Biochemist: A tryptophan on one of the target's helices stands out at this site, among tyrosine, phenylalanine and many charged side chains. The target is rubrerythrin from Eubacteriales, and the binder is an 82-residue minibinder.

Target: MHLTMNDVLDVAIKSEESSYHFYKDMAVKAQNSETKKVLEKLAQDEKDHLEYLLWLKSGEPINDEVYFDGFEEAGELKPEMTPKEVLTIAIQREDAAAKMYSQMADIFKGQPEKKFIFERMAREEGHHGQAVTQMMDQF

Starting binder: QDGLTYDEAEAIEEQLDIELKENDTIFFDLLKERREARRAGDTDSIPDIEAAIEAARARLRALMKRYDAIVALRRRLRREQQ

Structural biologist: Every structure and binding effect here is computed, and none is measured in a laboratory.

Biochemist: Round one is D24->Y/M64->Y/V71->L. Binder D24 hydrogen-bonds to target Y52 and forms a salt bridge with R120, while M64 and V71 rest against target E113 and P112. Is the variant better, worse or the same?

Structural biologist: Predicted to be far worse, with no reliable placement on the target. Losing the salt bridge or adding bulk could be responsible, but the mutations cannot be separated.

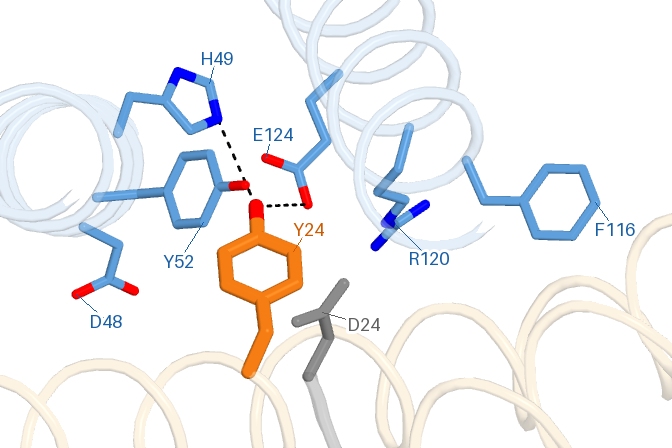
D24->Y near target Y52, F116 and R120, with the old side chain gray, the new one orange and target residues blue. Throughout, dashed lines are the polar contacts of just the one model drawn; only those that persist from model to model count as bonds in the text.

Biochemist: In F27->L/R57->K, the phenylalanine lies against target E51, Y52 and W55, and the arginine against W55 and S58. Is the target held more firmly?

Structural biologist: Yes, more firmly in the prediction, making this the running best. L27 keeps Y52 and K57 keeps W55. Binder F28 gains target E124 and binder R34 pairs with D48, although D24 loses Y52. Smaller side chains may let the helices settle differently, but neither mutation earns the credit alone.

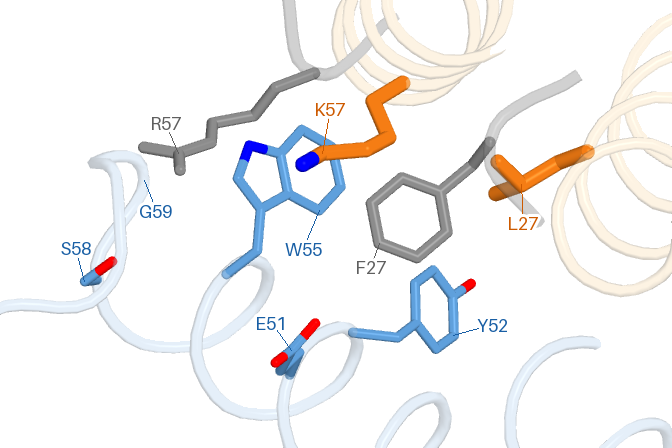
F27->L/R57->K beside target E51, Y52, W55 and S58.

Biochemist: Now R38->S/L60->Y/R61->M. R38 only grazes target Q44 and D48, L60 nestles against Y52, W55 and F116, and R61 hydrogen-bonds to W55's backbone. True or false: binding strengthens.

Structural biologist: False; predicted binding is much weaker. The binder adopts another pose, with Y60 on target F116 and R120, M61 on F116, and S38 making no lasting contact. Both mutated neighbours of W55 leave it, which may explain the loss.

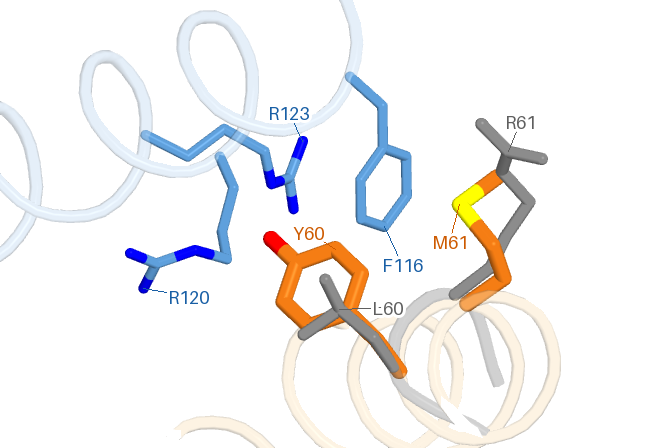
L60->Y/R61->M with target F116, R120 and R123.

Biochemist: Explain what F28->W/K57->E/D68->N does. F28 contacts target Y52, R120 and E124, K57 leans on W55, and D68 sits against the like-charged E113.

Structural biologist: It severely impairs modelled binding. In a changed pose, W28 meets target Y52, W55 and I117, E57 brushes P112, and N68 has no steady partner. The larger ring may not fit the old site, though any of the three could be responsible.

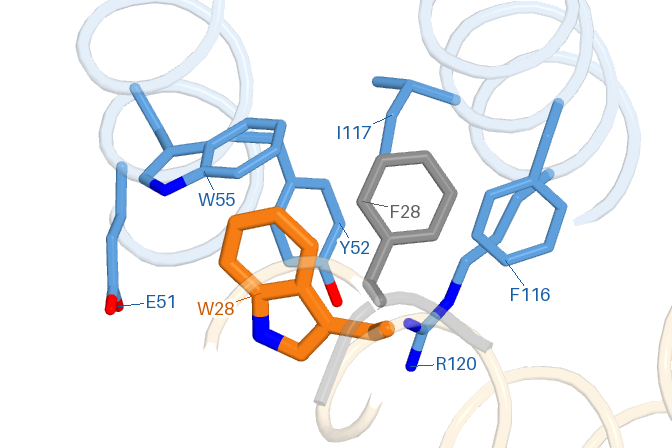
F28->W among target Y52, W55, I117 and R120.

Biochemist: Choose a label for R35->V/L60->W/D68->T: beneficial, detrimental or neutral. R35 forms salt bridges with target D45 and D48, L60 lies among the target's aromatic rings, and D68 adjoins E113.

Structural biologist: Strongly detrimental by prediction, with no dependable pose. Tryptophan may crowd the space leucine fills, but two charges disappear as well.

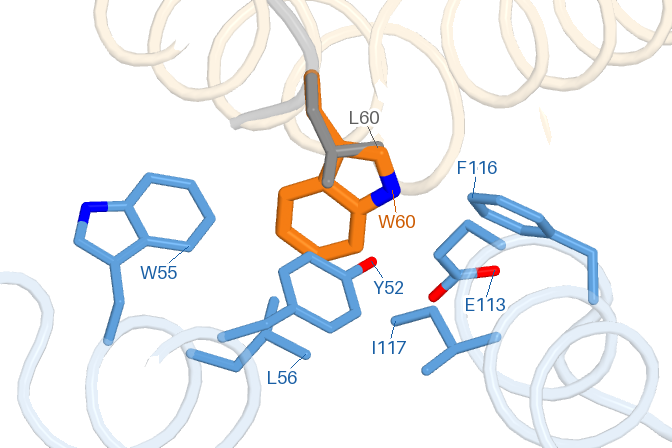
L60->W near target Y52, W55 and F116.

Biochemist: With F28->Y/R35->H/V71->W, the old side chains touch target Y52, R120 and E124; Q44, D45 and D48; and, faintly, P112. Better, worse or the same as the running best?

Structural biologist: Far worse in the model, which finds no convincing arrangement. An added hydroxyl, lost salt bridges and extra bulk are all plausible causes.

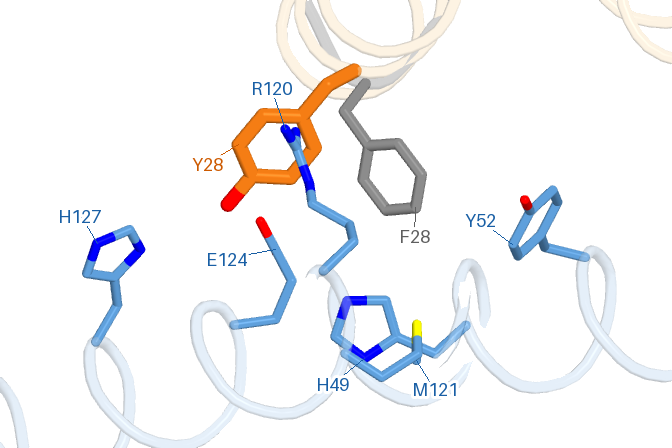
F28->Y beside target H49, Y52, R120 and E124.

Biochemist: Take D24->K/L31->V/R75->E. D24 pairs with target R120, L31 skims D48, and R75 hydrogen-bonds to the backbone of G110. Does the grip tighten?

Structural biologist: No, it is predicted to loosen greatly, and the placement is uncertain. Lysine could repel target R120, and glutamate cannot donate arginine's hydrogen bond, but neither effect is isolated.

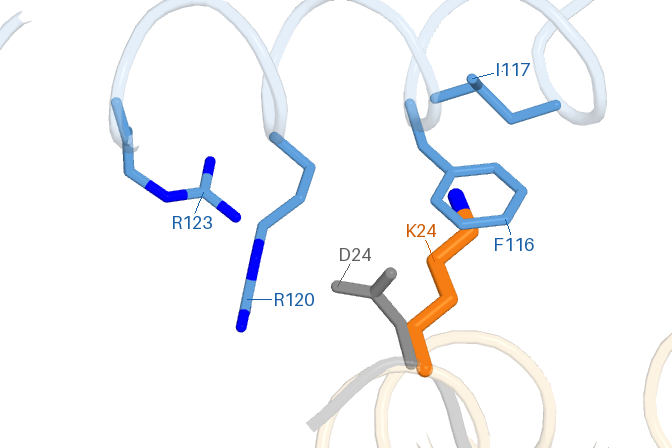
D24->K near target F116, R120 and R123.

Biochemist: D68->Y alone replaces the acid that presses against target E113. True or false: this strengthens binding.

Structural biologist: False; computed binding drops sharply. The binder repositions, with Y68 against target F116. Removing an apparent repulsion does not help, so the aspartate may contribute something its contacts do not reveal.

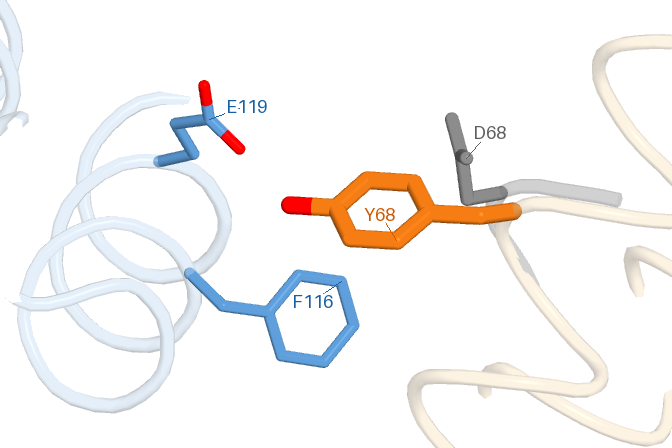
D68->Y with target F116 and E119.

Biochemist: What does K57->N/D68->A do, given that K57 rests on target W55 and D68 on E113?

Structural biologist: It badly impairs predicted binding, leaving no trustworthy pose. Asparagine offers less chain to lay across tryptophan, and position 68 again loses its charge; either might matter.

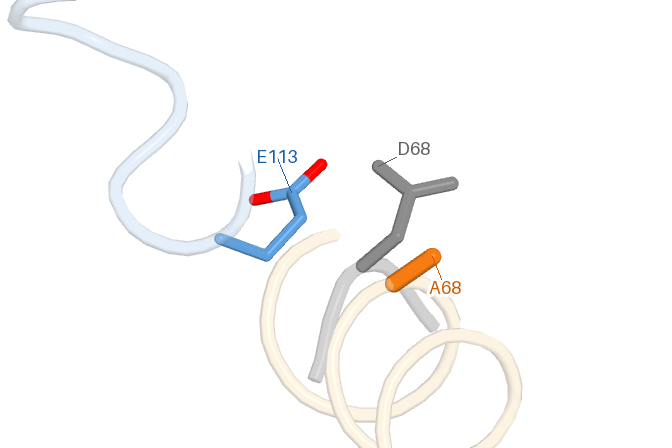
D68->A beside target E113.

Biochemist: F28->E changes only the ring that touches target Y52, R120 and E124. Beneficial, detrimental or neutral?

Structural biologist: Heavily detrimental in the prediction, and no pose is well supported. Glutamate might in principle pair with target R120, but it gives up a broad hydrophobic face and brings negative charge toward E124. Phenylalanine looks like an anchor.

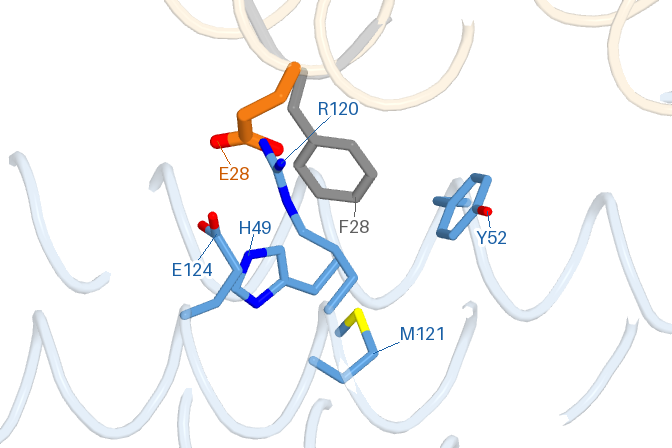
F28->E among target Y52, R120, M121 and E124.

Biochemist: D68->E lengthens the acid next to target E113. Better, worse or the same?

Structural biologist: About the same, as modelled, so the running best keeps D68. E68 stays against E113 and reaches target K114 for a salt bridge, while binder L20 loses E113. Apparently either length of acid is acceptable.

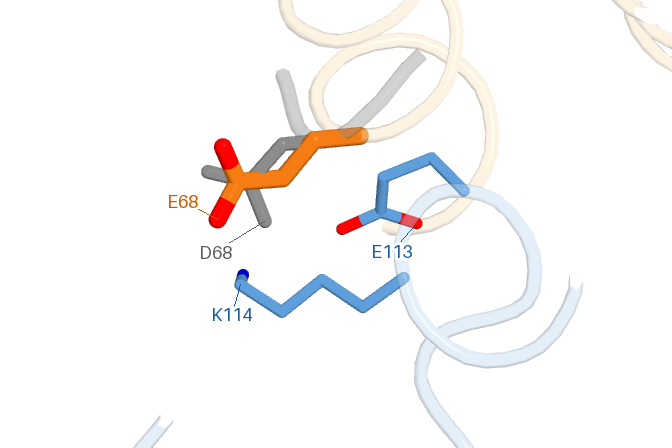
D68->E with target E113 and K114.

Biochemist: D68->N by itself turns that acid beside target E113 into an amide of similar size. Is the target bound more firmly?

Structural biologist: No, far less firmly by prediction. N68 still touches E113. Elsewhere, binder D24 regains its hydrogen bond to target Y52, but R34 loses target D48 and L60 loses F116. Since glutamate is tolerated and every neutral replacement appears in a poorer design, I infer that the negative charge matters, perhaps through nearby target K114.

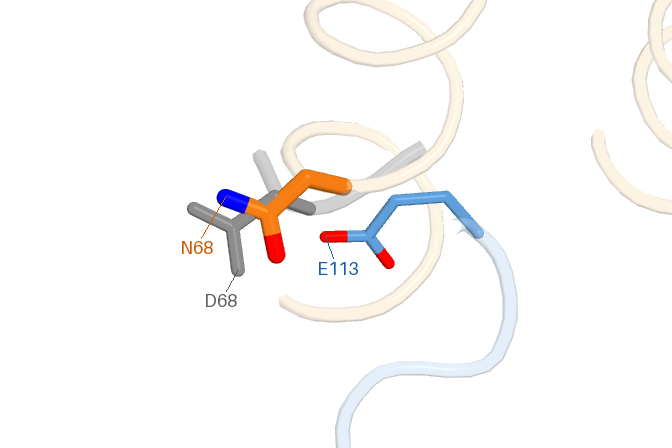
D68->N beside target E113.

Biochemist: In L20->M/L31->A, L20 lies against target E113 and F116, and L31 has slight contact with D48. True or false: binding improves.

Structural biologist: False; it is expected to weaken greatly, with no credible pose. Flexible methionine and small alanine may both fit less snugly, but these sparse contacts do not explain so large a loss.

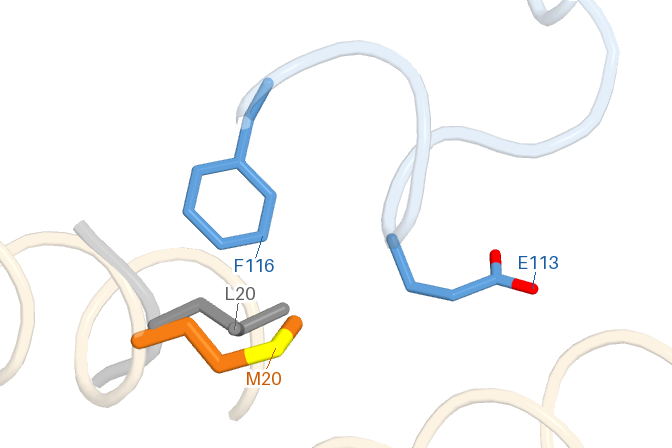
L20->M near target E113 and F116.

Biochemist: Explain the effect of L20->F, which replaces that same leucine on target E113 and F116.

Structural biologist: It impairs predicted binding, though less drastically. F20 keeps both partners and adds target I117, yet binder L60 loses Y52 and F116. The ring may gain its contact at the expense of packing nearby.

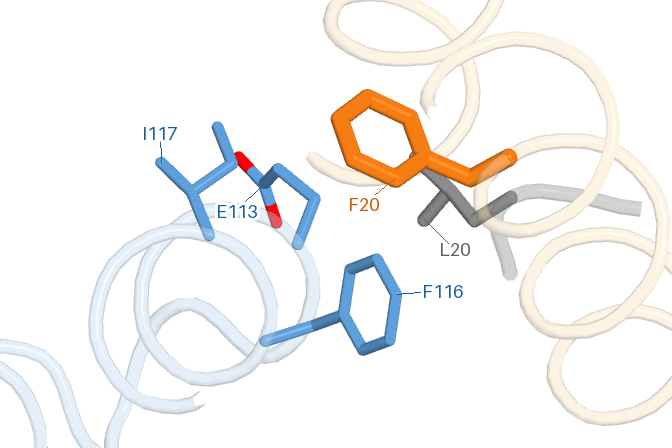
L20->F against target E113, F116 and I117.

Biochemist: Label D17->A/D24->S/L31->I. D17 has no regular partner, D24 touches target F116 and pairs with R120, and L31 just reaches D48.

Structural biologist: Beneficial in the model, and it becomes the running best. The pose shifts: A17 meets target P112, S24 meets E113, and I31 lies against D48, E51 and Y52. Binder L27 also gains W55. Trimming two acids may permit a closer fit, although the credit belongs to the set. The salt bridge from position 24 is evidently dispensable in this combination.

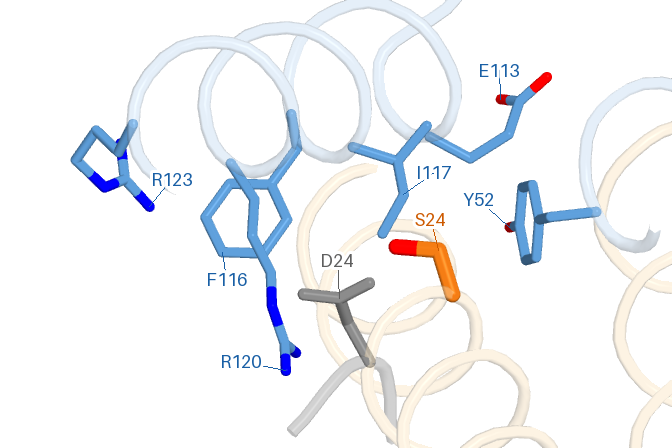
D24->S with target E113, F116 and R120.

Biochemist: Consider R35->S. R35 now hydrogen-bonds to target Q44 and forms salt bridges with D48 and E51, close to the positive K47. Better, worse or the same as the running best?

Structural biologist: Better by prediction, so it is carried forward. S35 hydrogen-bonds to target Q44 and D48, and binder R39 gains contact with K41. A short hydroxyl side chain probably satisfies this polar patch without placing a positive charge beside K47.

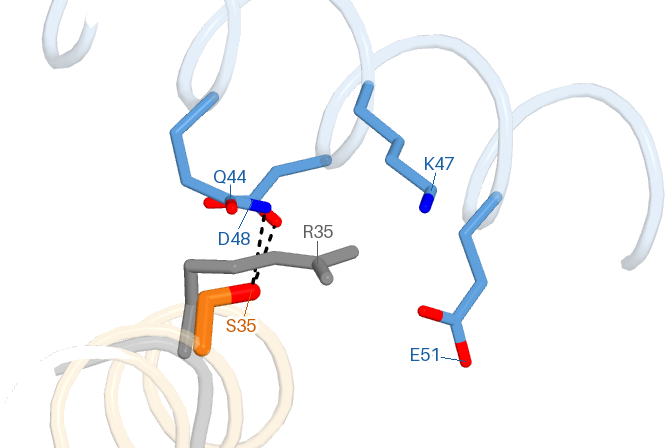
R35->S among target Q44, K47, D48 and E51.

Biochemist: L27->F/I31->L/S35->R restores three starting residues. L27 touches target Y52 and W55, I31 touches D48, E51 and Y52, and S35 bonds to Q44 and D48. Is the hold firmer?

Structural biologist: No, the computed hold is much weaker. F27 keeps both aromatic partners, but L31 loses target D48, R35 trades serine's hydrogen bonds for a salt bridge with D48, and binder R39 leaves K41 and Q44. The previous round implicates arginine, while the shares of the other two remain unknown.

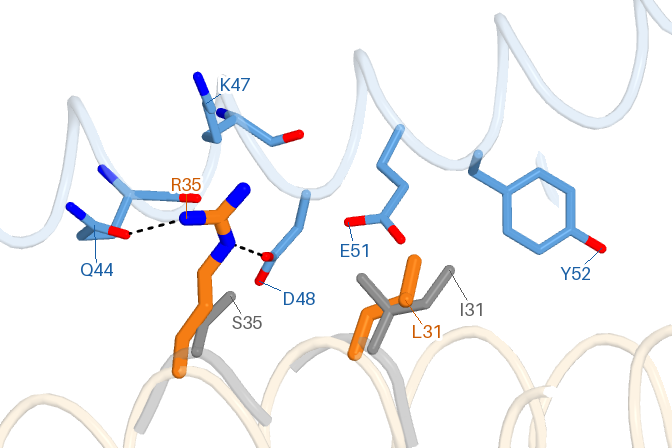
S35->R/I31->L beside target Q44, D48, E51 and Y52.

Biochemist: R34->K alters the residue forming a salt bridge with target E51. True or false: binding strengthens.

Structural biologist: False; predicted binding is essentially unchanged, and R34 stays. Lysine makes the same salt bridge, suggesting that either positive side chain serves.

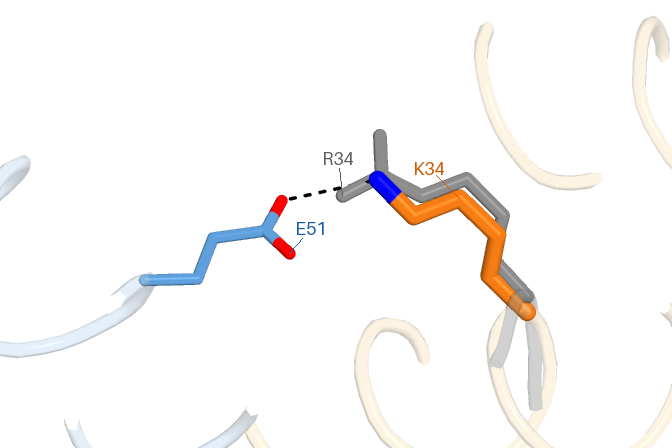
R34->K facing target E51.

Biochemist: Which design is best overall?

Structural biologist: The one carrying D17->A/D24->S/F27->L/L31->I/R35->S/R57->K. It is predicted to bind far better than the starting design, with a confidently modelled interface.

Its sequence: QDGLTYDEAEAIEEQLAIELKENSTILFDLIKERSEARRAGDTDSIPDIEAAIEAAKARLRALMKRYDAIVALRRRLRREQQ

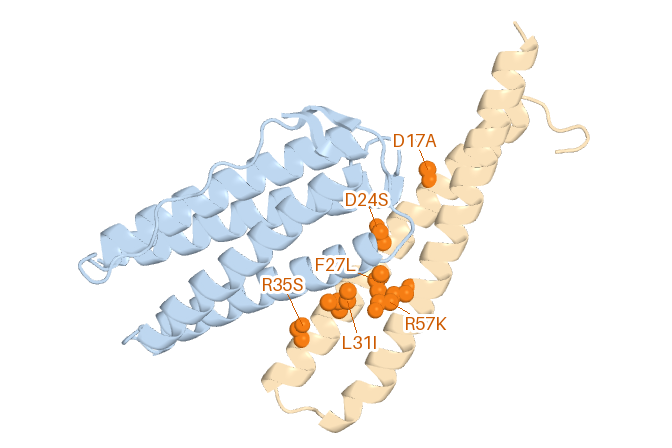
The whole final complex, with the target pale blue, the binder pale orange and side chains that differ from the start as orange spheres.

Biochemist: What does this target want from a binder?

Structural biologist: The predictions favor a hydrophobic centre with a polar rim. Binder F28 lies against target H49, Y52, I117, R120, M121 and E124, with the aliphatic L27 and I31 also covering Y52. Target W55 is surrounded by binder L27, K57, L60, M64 and R61, which also hydrogen-bonds to its backbone. Near target P112 and E113, the favored design has leucine at 20 and small residues at 17 and 24, though those two improve only as part of a set.

At the rim, the models favor serine at 35 for target Q44 and D48, and accept arginine or lysine at 34 opposite E51. Binder D29, K32 and E36 add salt bridges to target R120, D45 and E124, and K41, respectively, although none is tested by mutation. Position 68 prefers an acid in the earlier pose, even though it has no steady contact in the final one.

The predictions argue against an acid at 28, phenylalanine at 20, arginine at 35 in the final pose, and neutralizing position 68. Larger aromatics at 24, 28, 60, 64 and 71 also appear only in poorer designs, but always alongside other mutations, so that warning is less certain.